Side-chain substitutions in a minibinder against a Gp49-like protein

The target is the phage derived protein Gp49-like (DUF891).

Target sequence: MLNFDVKRKAELIEISADGKKAFYVDAANSQKIMAFLQSDPANLKKFKTALQLILNHRAPRDLYDKENFEKGCEHVTAIKLFKGKKNPRIYCQQFTDGESERFVIIGIELLEKKKSQKLTAAEKSIIRRVAQYEYDLTQTS

Starting binder sequence: MSRKERRRELFIRLLRIGFAVDDLRNGNSVLFDAFSEEDQDFAKFLLDKDDDEIFRIFRKMLDKV

Folding the sequences together gives this model.
């Protein structure tokens, strides 16, 4: 059987209290994100706190911000859980899902260590890759 | 399915349950209400445990995969 329009899968993680926003992780790329959260209870605790702020529109830009450095990346964002030596990032898409009418954020790719405040070529490549993914969210239950 | 993939899938399920427990403590059952009966029962079991104990339970479950 041939699939001509294959979209990616995502796994639901959390829904806002009003049901209007949801956070998912990319099913294919979630292993690094999950391993990061498993490795240290501080990572998990910070992630849970961050998502509550993000899903209630209270996240400051130093926690959650756009990564739209060029045309075509307008919907790419990053979660910036910690300041310090590693400065890890979870790159995401955000958009309004036409079927559920929810505002959706999908965590897609972990950068474990950001070495510079400026965008490197490697980081730009991640952002471009993240920007191109298309999702089918109807298969998440 | 590989052990790594089974551990990842289990952790996603556990993470979702952990969010549901936090939500229930704040009067929000939206995520909880969408769960299977089995996952609802597990969330209820976790409600009276602190975050450190919940994390230890999650680690023990993952180690057994």
């Amino acid at each position: 059987m041939l699939n001509f329009d294959v979209k990616r899968k995502a796994e639901l993680i959390e829904i806002s209290a009003d049901g209007k926003k949801a956070f998912y992780v990319d099913a294919a790329n979630s292993q690094k994100i999950m391993a990061f959260l498993q490795s240290d209870p501080a990572n998990l605790k910070k992630f849970k706190t961050a998502l509550q702020l993000i899903l209630n529109h209270r996240a400051p830009r130093d926690l959650y911000d756009k990564e739209n450095f060029e045309k075509g990346c307008e919907h790419v964002t990053a979660i910036k859980l910690f300041k310090g030596k590693k400065n890890p990032r979870i790159y995401c898409q955000q958009f309004t899902d036409g079927e559920s009418e929810r505002f959706v954020i999908i965590g897609i790719e972990l950068l474990e260590k950001k070495k510079s405040q400026k965008l490197t070529a490697a980081e730009k490549s991640i952002i471009r890759r993240v920007a191109q993914y298309e999702y089918d969210l109807t298969q998440t239950s | 399915m590989s052990r790594k993939e089974r551990r990842r899938e289990l952790f996603i399920r556990l993470l979702r349950i952990g969010f549901a427990v936090d939500d229930l403590r704040n009067g929000n059952s939206v995520l909880f209400d969408a769960f299977s009966e089995e996952d609802q029962d597990f969330a209820k079991f976790l409600l009276d445990k602190d975050d450190d104990e919940i994390f230890r339970i999650f680690r023990k479950m993952l180690d057994k995969v």

All structures here are computer models, and every effect on binding is predicted from them rather than measured.

In the first round, introducing Leu31Phe, Phe55Tyr and Leu62Phe into the binder greatly impairs predicted binding. In helix 2, Phe31 keeps the leucine's contacts with target Glu14 and Ile15 and extends along that strand to Leu12 and Ile13. In helix 4, Phe62 still meets target Gln38, but Tyr55 loses target Asp40 and Leu44, retaining only Pro41. The added hydroxyl may fit poorly, although its effect is not isolated. The starting design remains the running best.

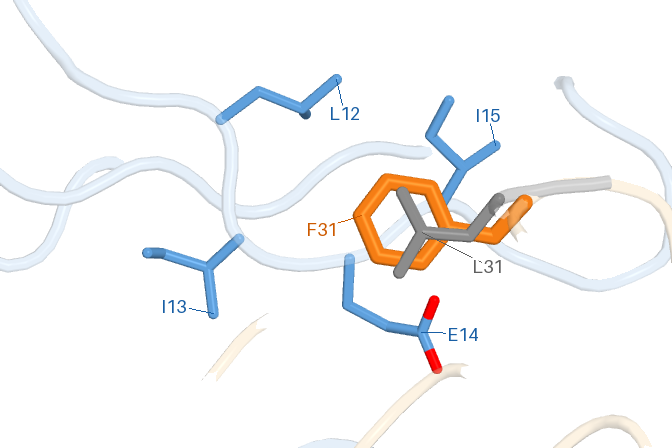
Leu31Phe beside target Leu12 to Ile15, with the old side chain in gray, the new one in orange and target residues in blue. The close-ups each come from a single predicted structure, whose polar contacts are dashed; the description keeps to bonds found in a majority of the models.

Together, Asn28Glu and Phe55Tyr are predicted to disfavor binding. Glu28, in a binder loop, rests against target Ala17 as the asparagine does. Tyr55 this time keeps target Leu44 but gives up Asp40 and Pro41, again suggesting that the more polar ring suits this patch less well. Neither substitution is kept.

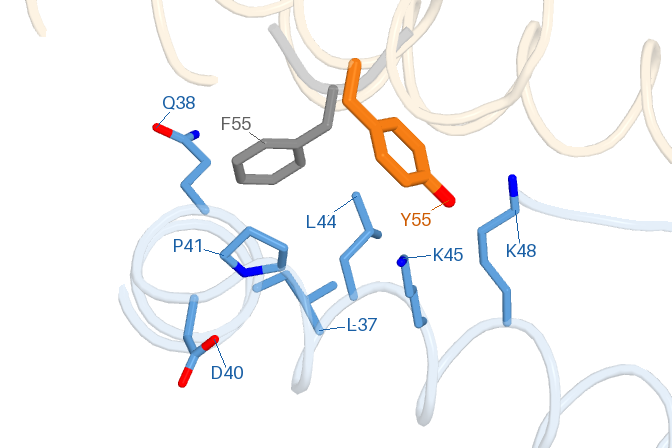
Phe55Tyr with nearby target residues, including Asp40, Pro41 and Leu44.

A variant carrying Arg8Ser, Leu15Asp and Leu31Asn is expected to bind far more weakly than the running best. It cannot be placed reliably on the target, so only the original contacts offer clues. In helix 1, Arg8 hydrogen-bonds to target Ser30 and the Ala27 backbone, while Leu15 lies against target Ile13 and Met34. A carboxylate in that nonpolar setting is probably costly, and Asn31 offers the target strand less hydrophobic surface than leucine.

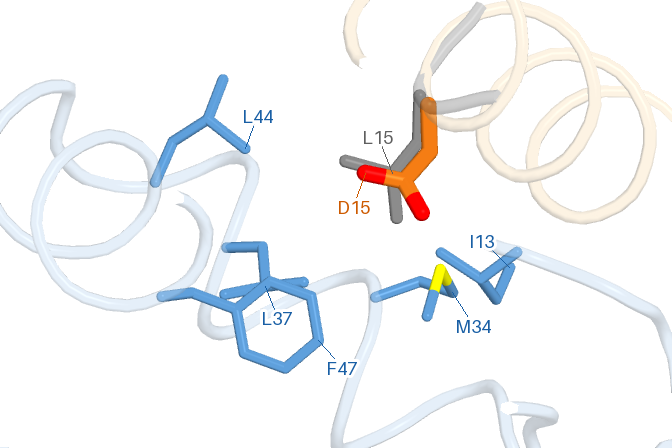
Leu15Asp, laid onto the earlier design's pose, near target Ile13, Met34, Leu37, Leu44 and Phe47.

If Arg8Pro and Arg16Met are introduced into helix 1, the prediction is a large impairment. Pro8 trades the arginine's hydrogen bonds for packing along target Gln31, Met34, Ala35 and Gln38. Met16 touches target Ile13 but cannot reproduce the hydrogen bond from Arg16 to the target's Leu12 backbone. Contacts shift elsewhere too, with binder Leu15 leaving target Met34. Both the lost hydrogen bonds and proline's tendency to distort helices could contribute.

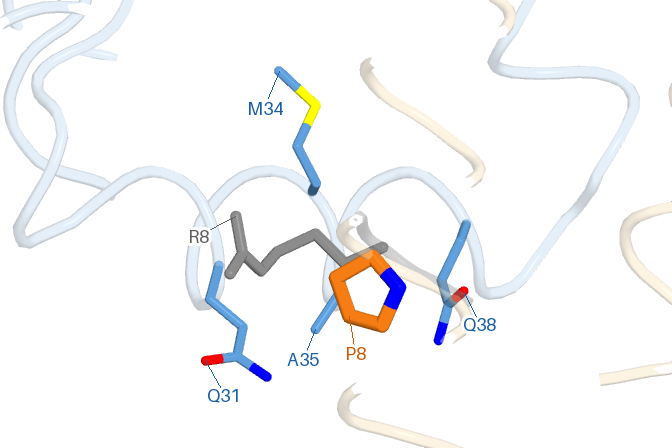
Arg8Pro, with the old binder laid onto the new pose, beside target Gln31, Met34, Ala35 and Gln38.

Arg8Gln, Arg16Asn and Asp22Ala, all in helix 1, strongly disfavor modelled binding. No dependable arrangement of the complex emerges. Alanine cannot form the salt bridge that Asp22 makes with target Lys48, and the shorter amides may miss the arginines' hydrogen-bond partners, so the helix may lose polar anchoring along much of its length.

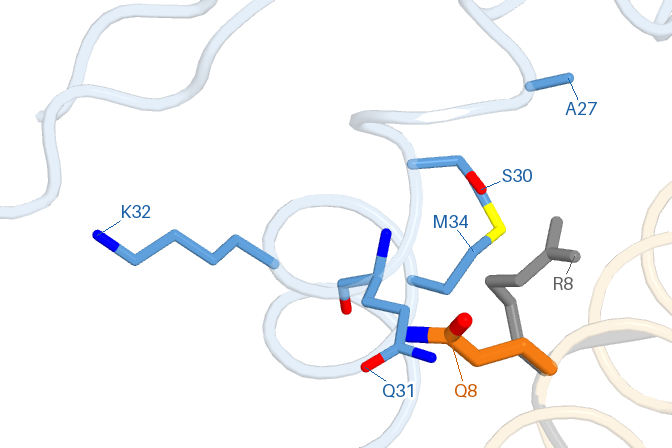
Arg8Gln, laid onto the earlier design's pose, near target Ala27, Ser30 and Gln31.

The next round evaluates Phe11Leu, Asn28Glu and Phe55Leu, and predicted binding is far weaker than for the running best. Leu11, in helix 1, retains target Met34, Leu37 and Gln38 and adds Leu44, while Glu28 stays on target Ala17. Leu55 keeps target Leu44 but exchanges Asp40 and Pro41 for Lys45. Despite some gains elsewhere, binder Leu15, Phe19 and Val30 lose target Ile13, Phe47 and Ile15, respectively. Replacing the rings with smaller side chains may unsettle the wider hydrophobic fit.

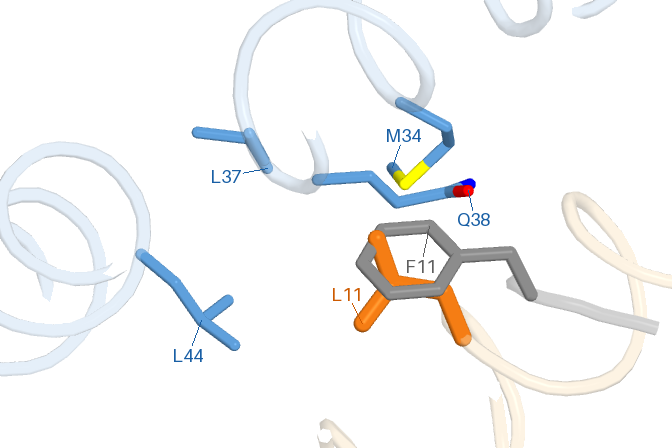
Phe11Leu among target Met34, Leu37, Gln38 and Leu44.

With Glu5Asp, Arg16Gln and Phe55Ile, the computed verdict is impairment. Asp5, in helix 1, only grazes target Gln31, where the glutamate has no lasting contact, and Gln16 preserves the hydrogen bond to the target's Leu12 backbone. Ile55 holds target Pro41 and Leu44 but swaps Asp40 for Lys45. These modest changes do not clearly explain the result.

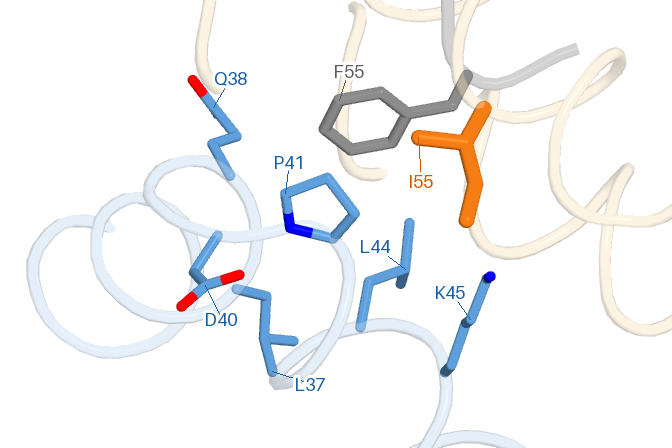
Phe55Ile with target residues including Asp40, Pro41, Leu44 and Lys45.

Combining Ile12Asn, Leu31Tyr and Leu62Gln is predicted to disfavor binding severely, and the variant's position on the target is uncertain. In the running best, Ile12 of helix 1 sits against target Glu11 and Met34, Leu31 against target Glu14 and Ile15, and Leu62 against target Gln38. Each substitution brings a polar group to a packing site, where it may shed water without finding a compensating partner.

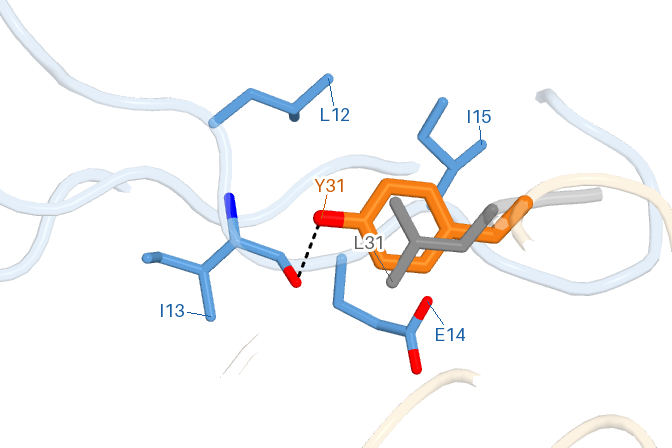
Leu31Tyr beside target Leu12, Ile13, Glu14 and Ile15.

A binder with Arg8Leu, Phe19Val and Asp22Ala is computed to bind far more weakly than the running best. The model gives no trustworthy geometry for it. Phe19, in helix 1, originally spans target Ile13 and Glu14 on a strand and Phe47, Lys48 and Leu51 on a helix. Valine is probably too short to do so, but the hydrogen bonds of Arg8 and the salt bridge of Asp22 are removed as well, leaving the cause unresolved.

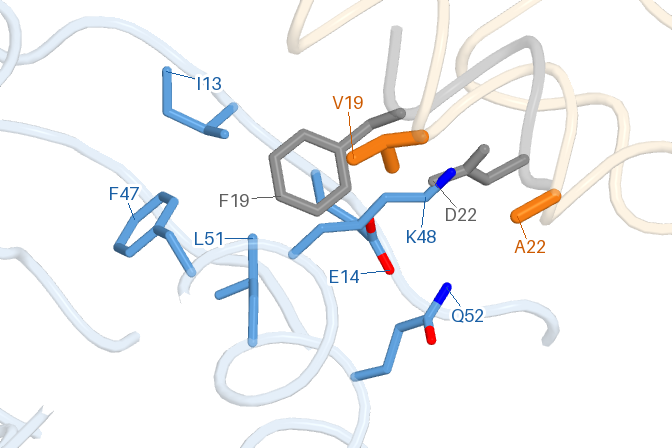
Phe19Val and Asp22Ala near target Ile13, Glu14, Phe47, Lys48, Leu51 and Gln52.

If Arg7Met, Phe19Ile and Phe55Tyr are introduced, predicted binding falls sharply. Position 7, in helix 1, merely brushes target Gln38 with either side chain. Ile19 keeps target Glu14 and Lys48 but loses the nonpolar Ile13, Phe47 and Leu51, and Tyr55 retains only target Pro41. Thinner packing at both sites, with no new polar bond in exchange, is a plausible cause.

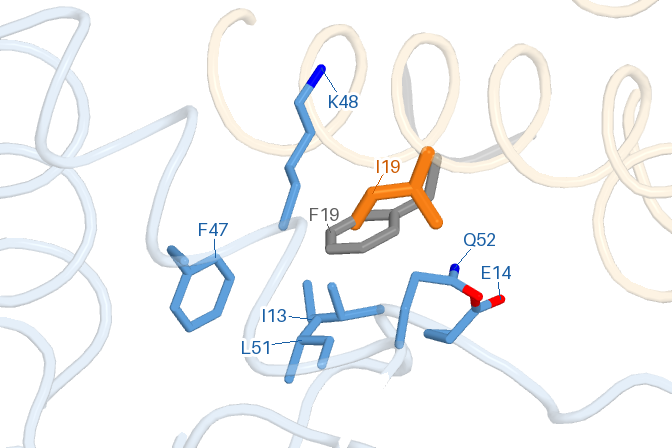
Phe19Ile with target residues including Ile13, Phe47, Lys48 and Leu51.

Gly18Ser in helix 1 and Asn28Asp in the loop together favor predicted binding. Whereas Gly18 hardly reaches target Lys48, Ser18 hydrogen-bonds to it through both backbone and side chain. Asp28 keeps the existing contact with target Ala17. A small hydroxyl-bearing partner for the lysine seems the likelier source of the gain, though neither substitution is tested alone. Both are carried forward in the new running best.

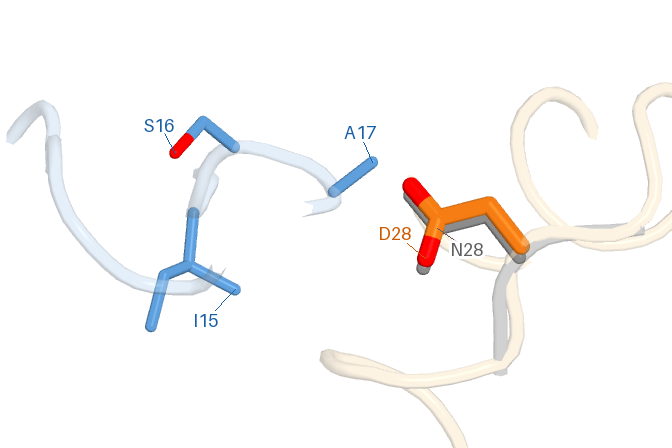
Asn28Asp beside target Ile15, Ser16 and Ala17.

Evaluated on this background, Lys4Phe, Asp22Glu and Asp28Pro give a binder expected to bind about as strongly as the running best. Phe4, in helix 1, meets target Gln31 as the lysine does, and Glu22 maintains the salt bridge to target Lys48, suggesting that charge matters more than length there. Pro28 makes only faint contact with target Ala17. The substitutions are not retained.

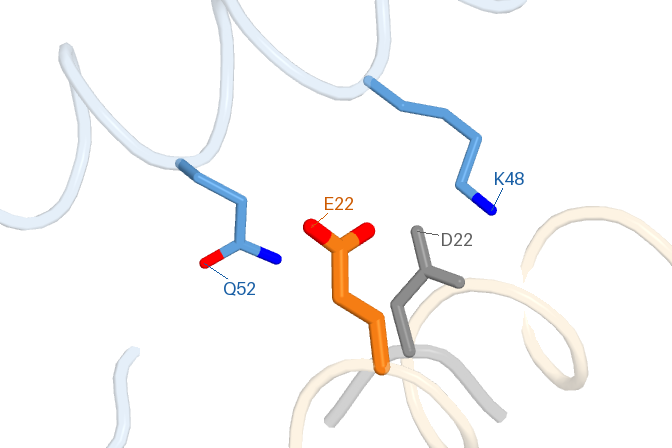
Asp22Glu with target Lys48 and Gln52.

When Arg8Asn, Asn26Lys and Arg59Met are introduced, the predicted verdict is improvement. Although much shorter than arginine, Asn8 keeps the hydrogen bond to target Ser30 and the contact with Gln31. Lys26, in helix 1, just reaches target Gln52, where the asparagine has no regular partner. In helix 4, Met59 settles against target Gln38, which Arg59 only skims. This added packing from a flexible, uncharged side chain may explain the gain, but the credit cannot be separated. All three substitutions enter the running best.

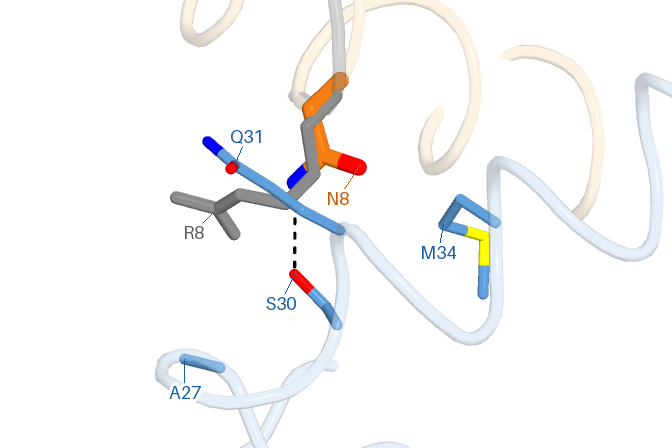
Arg8Asn near target Ala27, Ser30, Gln31 and Met34.

Lys26Leu and Leu31Lys have a roughly neutral influence on modelled binding. Leu26 drops the marginal contact with target Gln52. Lys31 still lies along target Glu14, now forming a salt bridge with it and a hydrogen bond to the target's Ile15 backbone. Some packing is gained elsewhere, but binder Arg16 loses its bond to target Leu12, and binder Phe19 leaves target Ile13 and Phe47. Gains and losses appear to cancel, and the running best is unchanged.

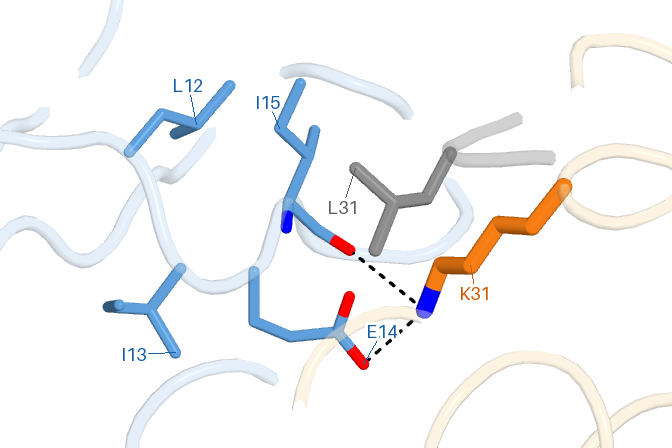
Leu31Lys alongside target Leu12 to Ile15.

The variant with Phe19Gln and Asp28Asn is predicted to bind about as well as the running best. Gln19 gives up the ring's contacts with target Ile13, Phe47 and Leu51, but stays against Lys48 and hydrogen-bonds to Glu14. That bond may compensate, along with new contacts from binder Phe11 to target Leu44 and binder Leu15 to target Lys48. Asn28 still touches target Ala17. Neither substitution is adopted.

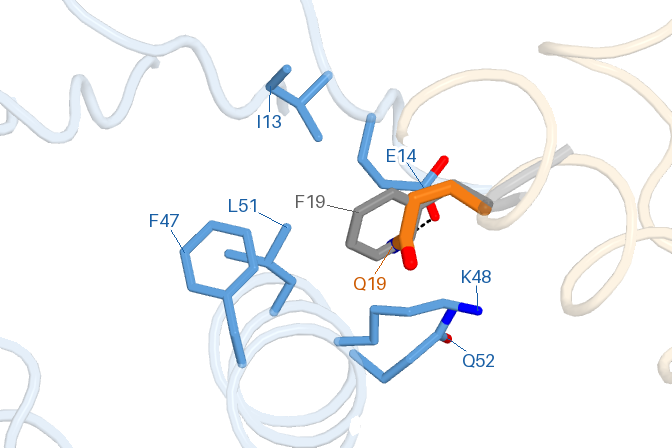
Phe19Gln with target residues including Glu14, Phe47 and Lys48.

Introducing Leu15Phe, Phe19Leu and Met59Arg greatly impairs computed binding. The bulkier Phe15 keeps target Ile13 but leaves Met34 for Leu44, Phe47 and Lys48. Leu19 loses target Phe47 and Leu51, and Arg59 no longer holds target Gln38. The backbone hydrogen bond from binder Ser18 to target Lys48 also disappears, as does the contact of binder Phe55 with target Leu44. The new ring may crowd its neighbors, compounding the direct losses.

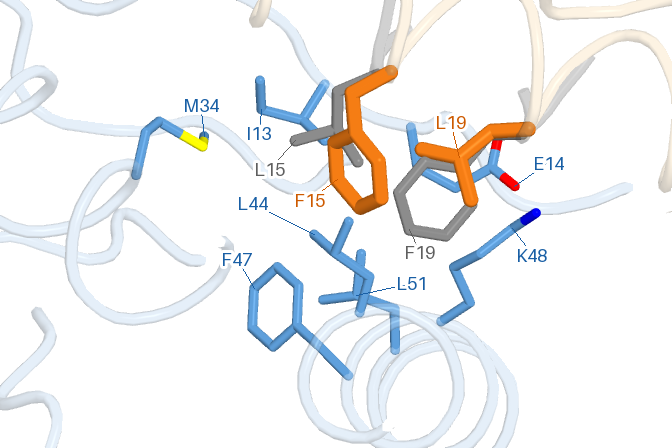
Phe19Leu and Leu15Phe among target residues including Ile13, Met34, Leu44, Phe47 and Lys48.

Glu5His, Ser18His and Asp28Met together weigh heavily against predicted binding, and no reliable bound structure results. In the running best, Glu5 scarcely meets target Gln31, Asp28 rests on target Ala17, and Ser18 hydrogen-bonds to target Lys48. Histidine may be too large to take the serine's place, although the model cannot confirm this. The variant is set aside.

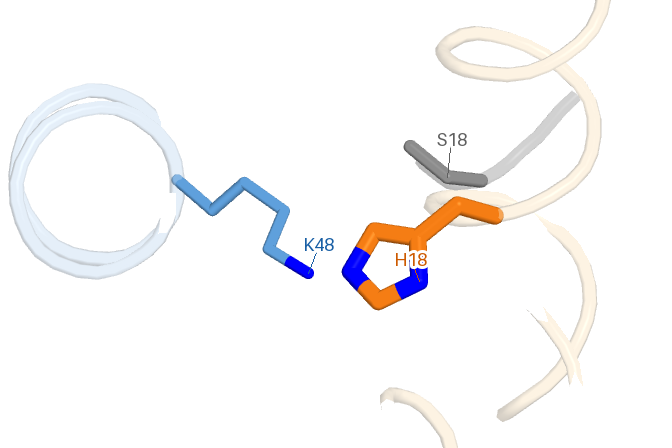
Ser18His beside target Lys48.

The best design overall comes from the thirteenth round and carries Arg8Asn, Gly18Ser, Asn26Lys, Asn28Asp and Arg59Met. It is predicted to bind far better than the starting design, and its interface is modelled with confidence.

Final binder sequence: MSRKERRNELFIRLLRISFAVDDLRKGDSVLFDAFSEEDQDFAKFLLDKDDDEIFRIFMKMLDKV

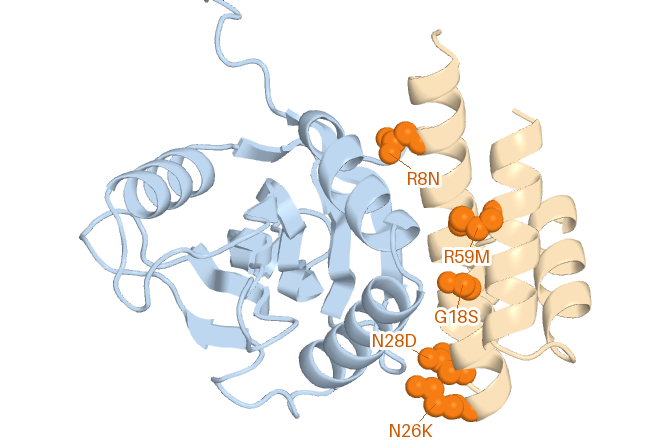
The whole final complex, with the target in pale blue, the binder in pale orange and side chains that differ from the start as orange spheres.

The predictions favor a binder whose helix 1 presents a hydrophobic face, formed by Phe11, Ile12, Leu15 and Phe19, to target Ile13, Met34, Leu37, Phe47 and Leu51. Polar side chains flank it: Asn8 bonds to target Ser30, Arg16 to the target's Leu12 backbone, and a small Ser18 and an acidic residue at position 22 engage target Lys48. From helix 4, the favored residues are Phe55 against target Pro41 and Leu44, and the nonpolar Met59 and Leu62 against target Gln38. Binder position 28 accepts several side chains, and Gln19 or Lys31 is tolerated, without net gain, in models where it bonds to target Glu14.

Because every round combines substitutions, the cautions are less certain for any single residue. Within the binder, the predictions argue against replacing Phe55 or Arg16, shrinking Phe11, making positions 12, 15 or 62 polar, enlarging Leu15 or Ser18, removing the charge at 22, putting proline or leucine at 8, and using smaller aliphatic side chains at 19, which appear to give up packing without offering a hydrogen bond in return.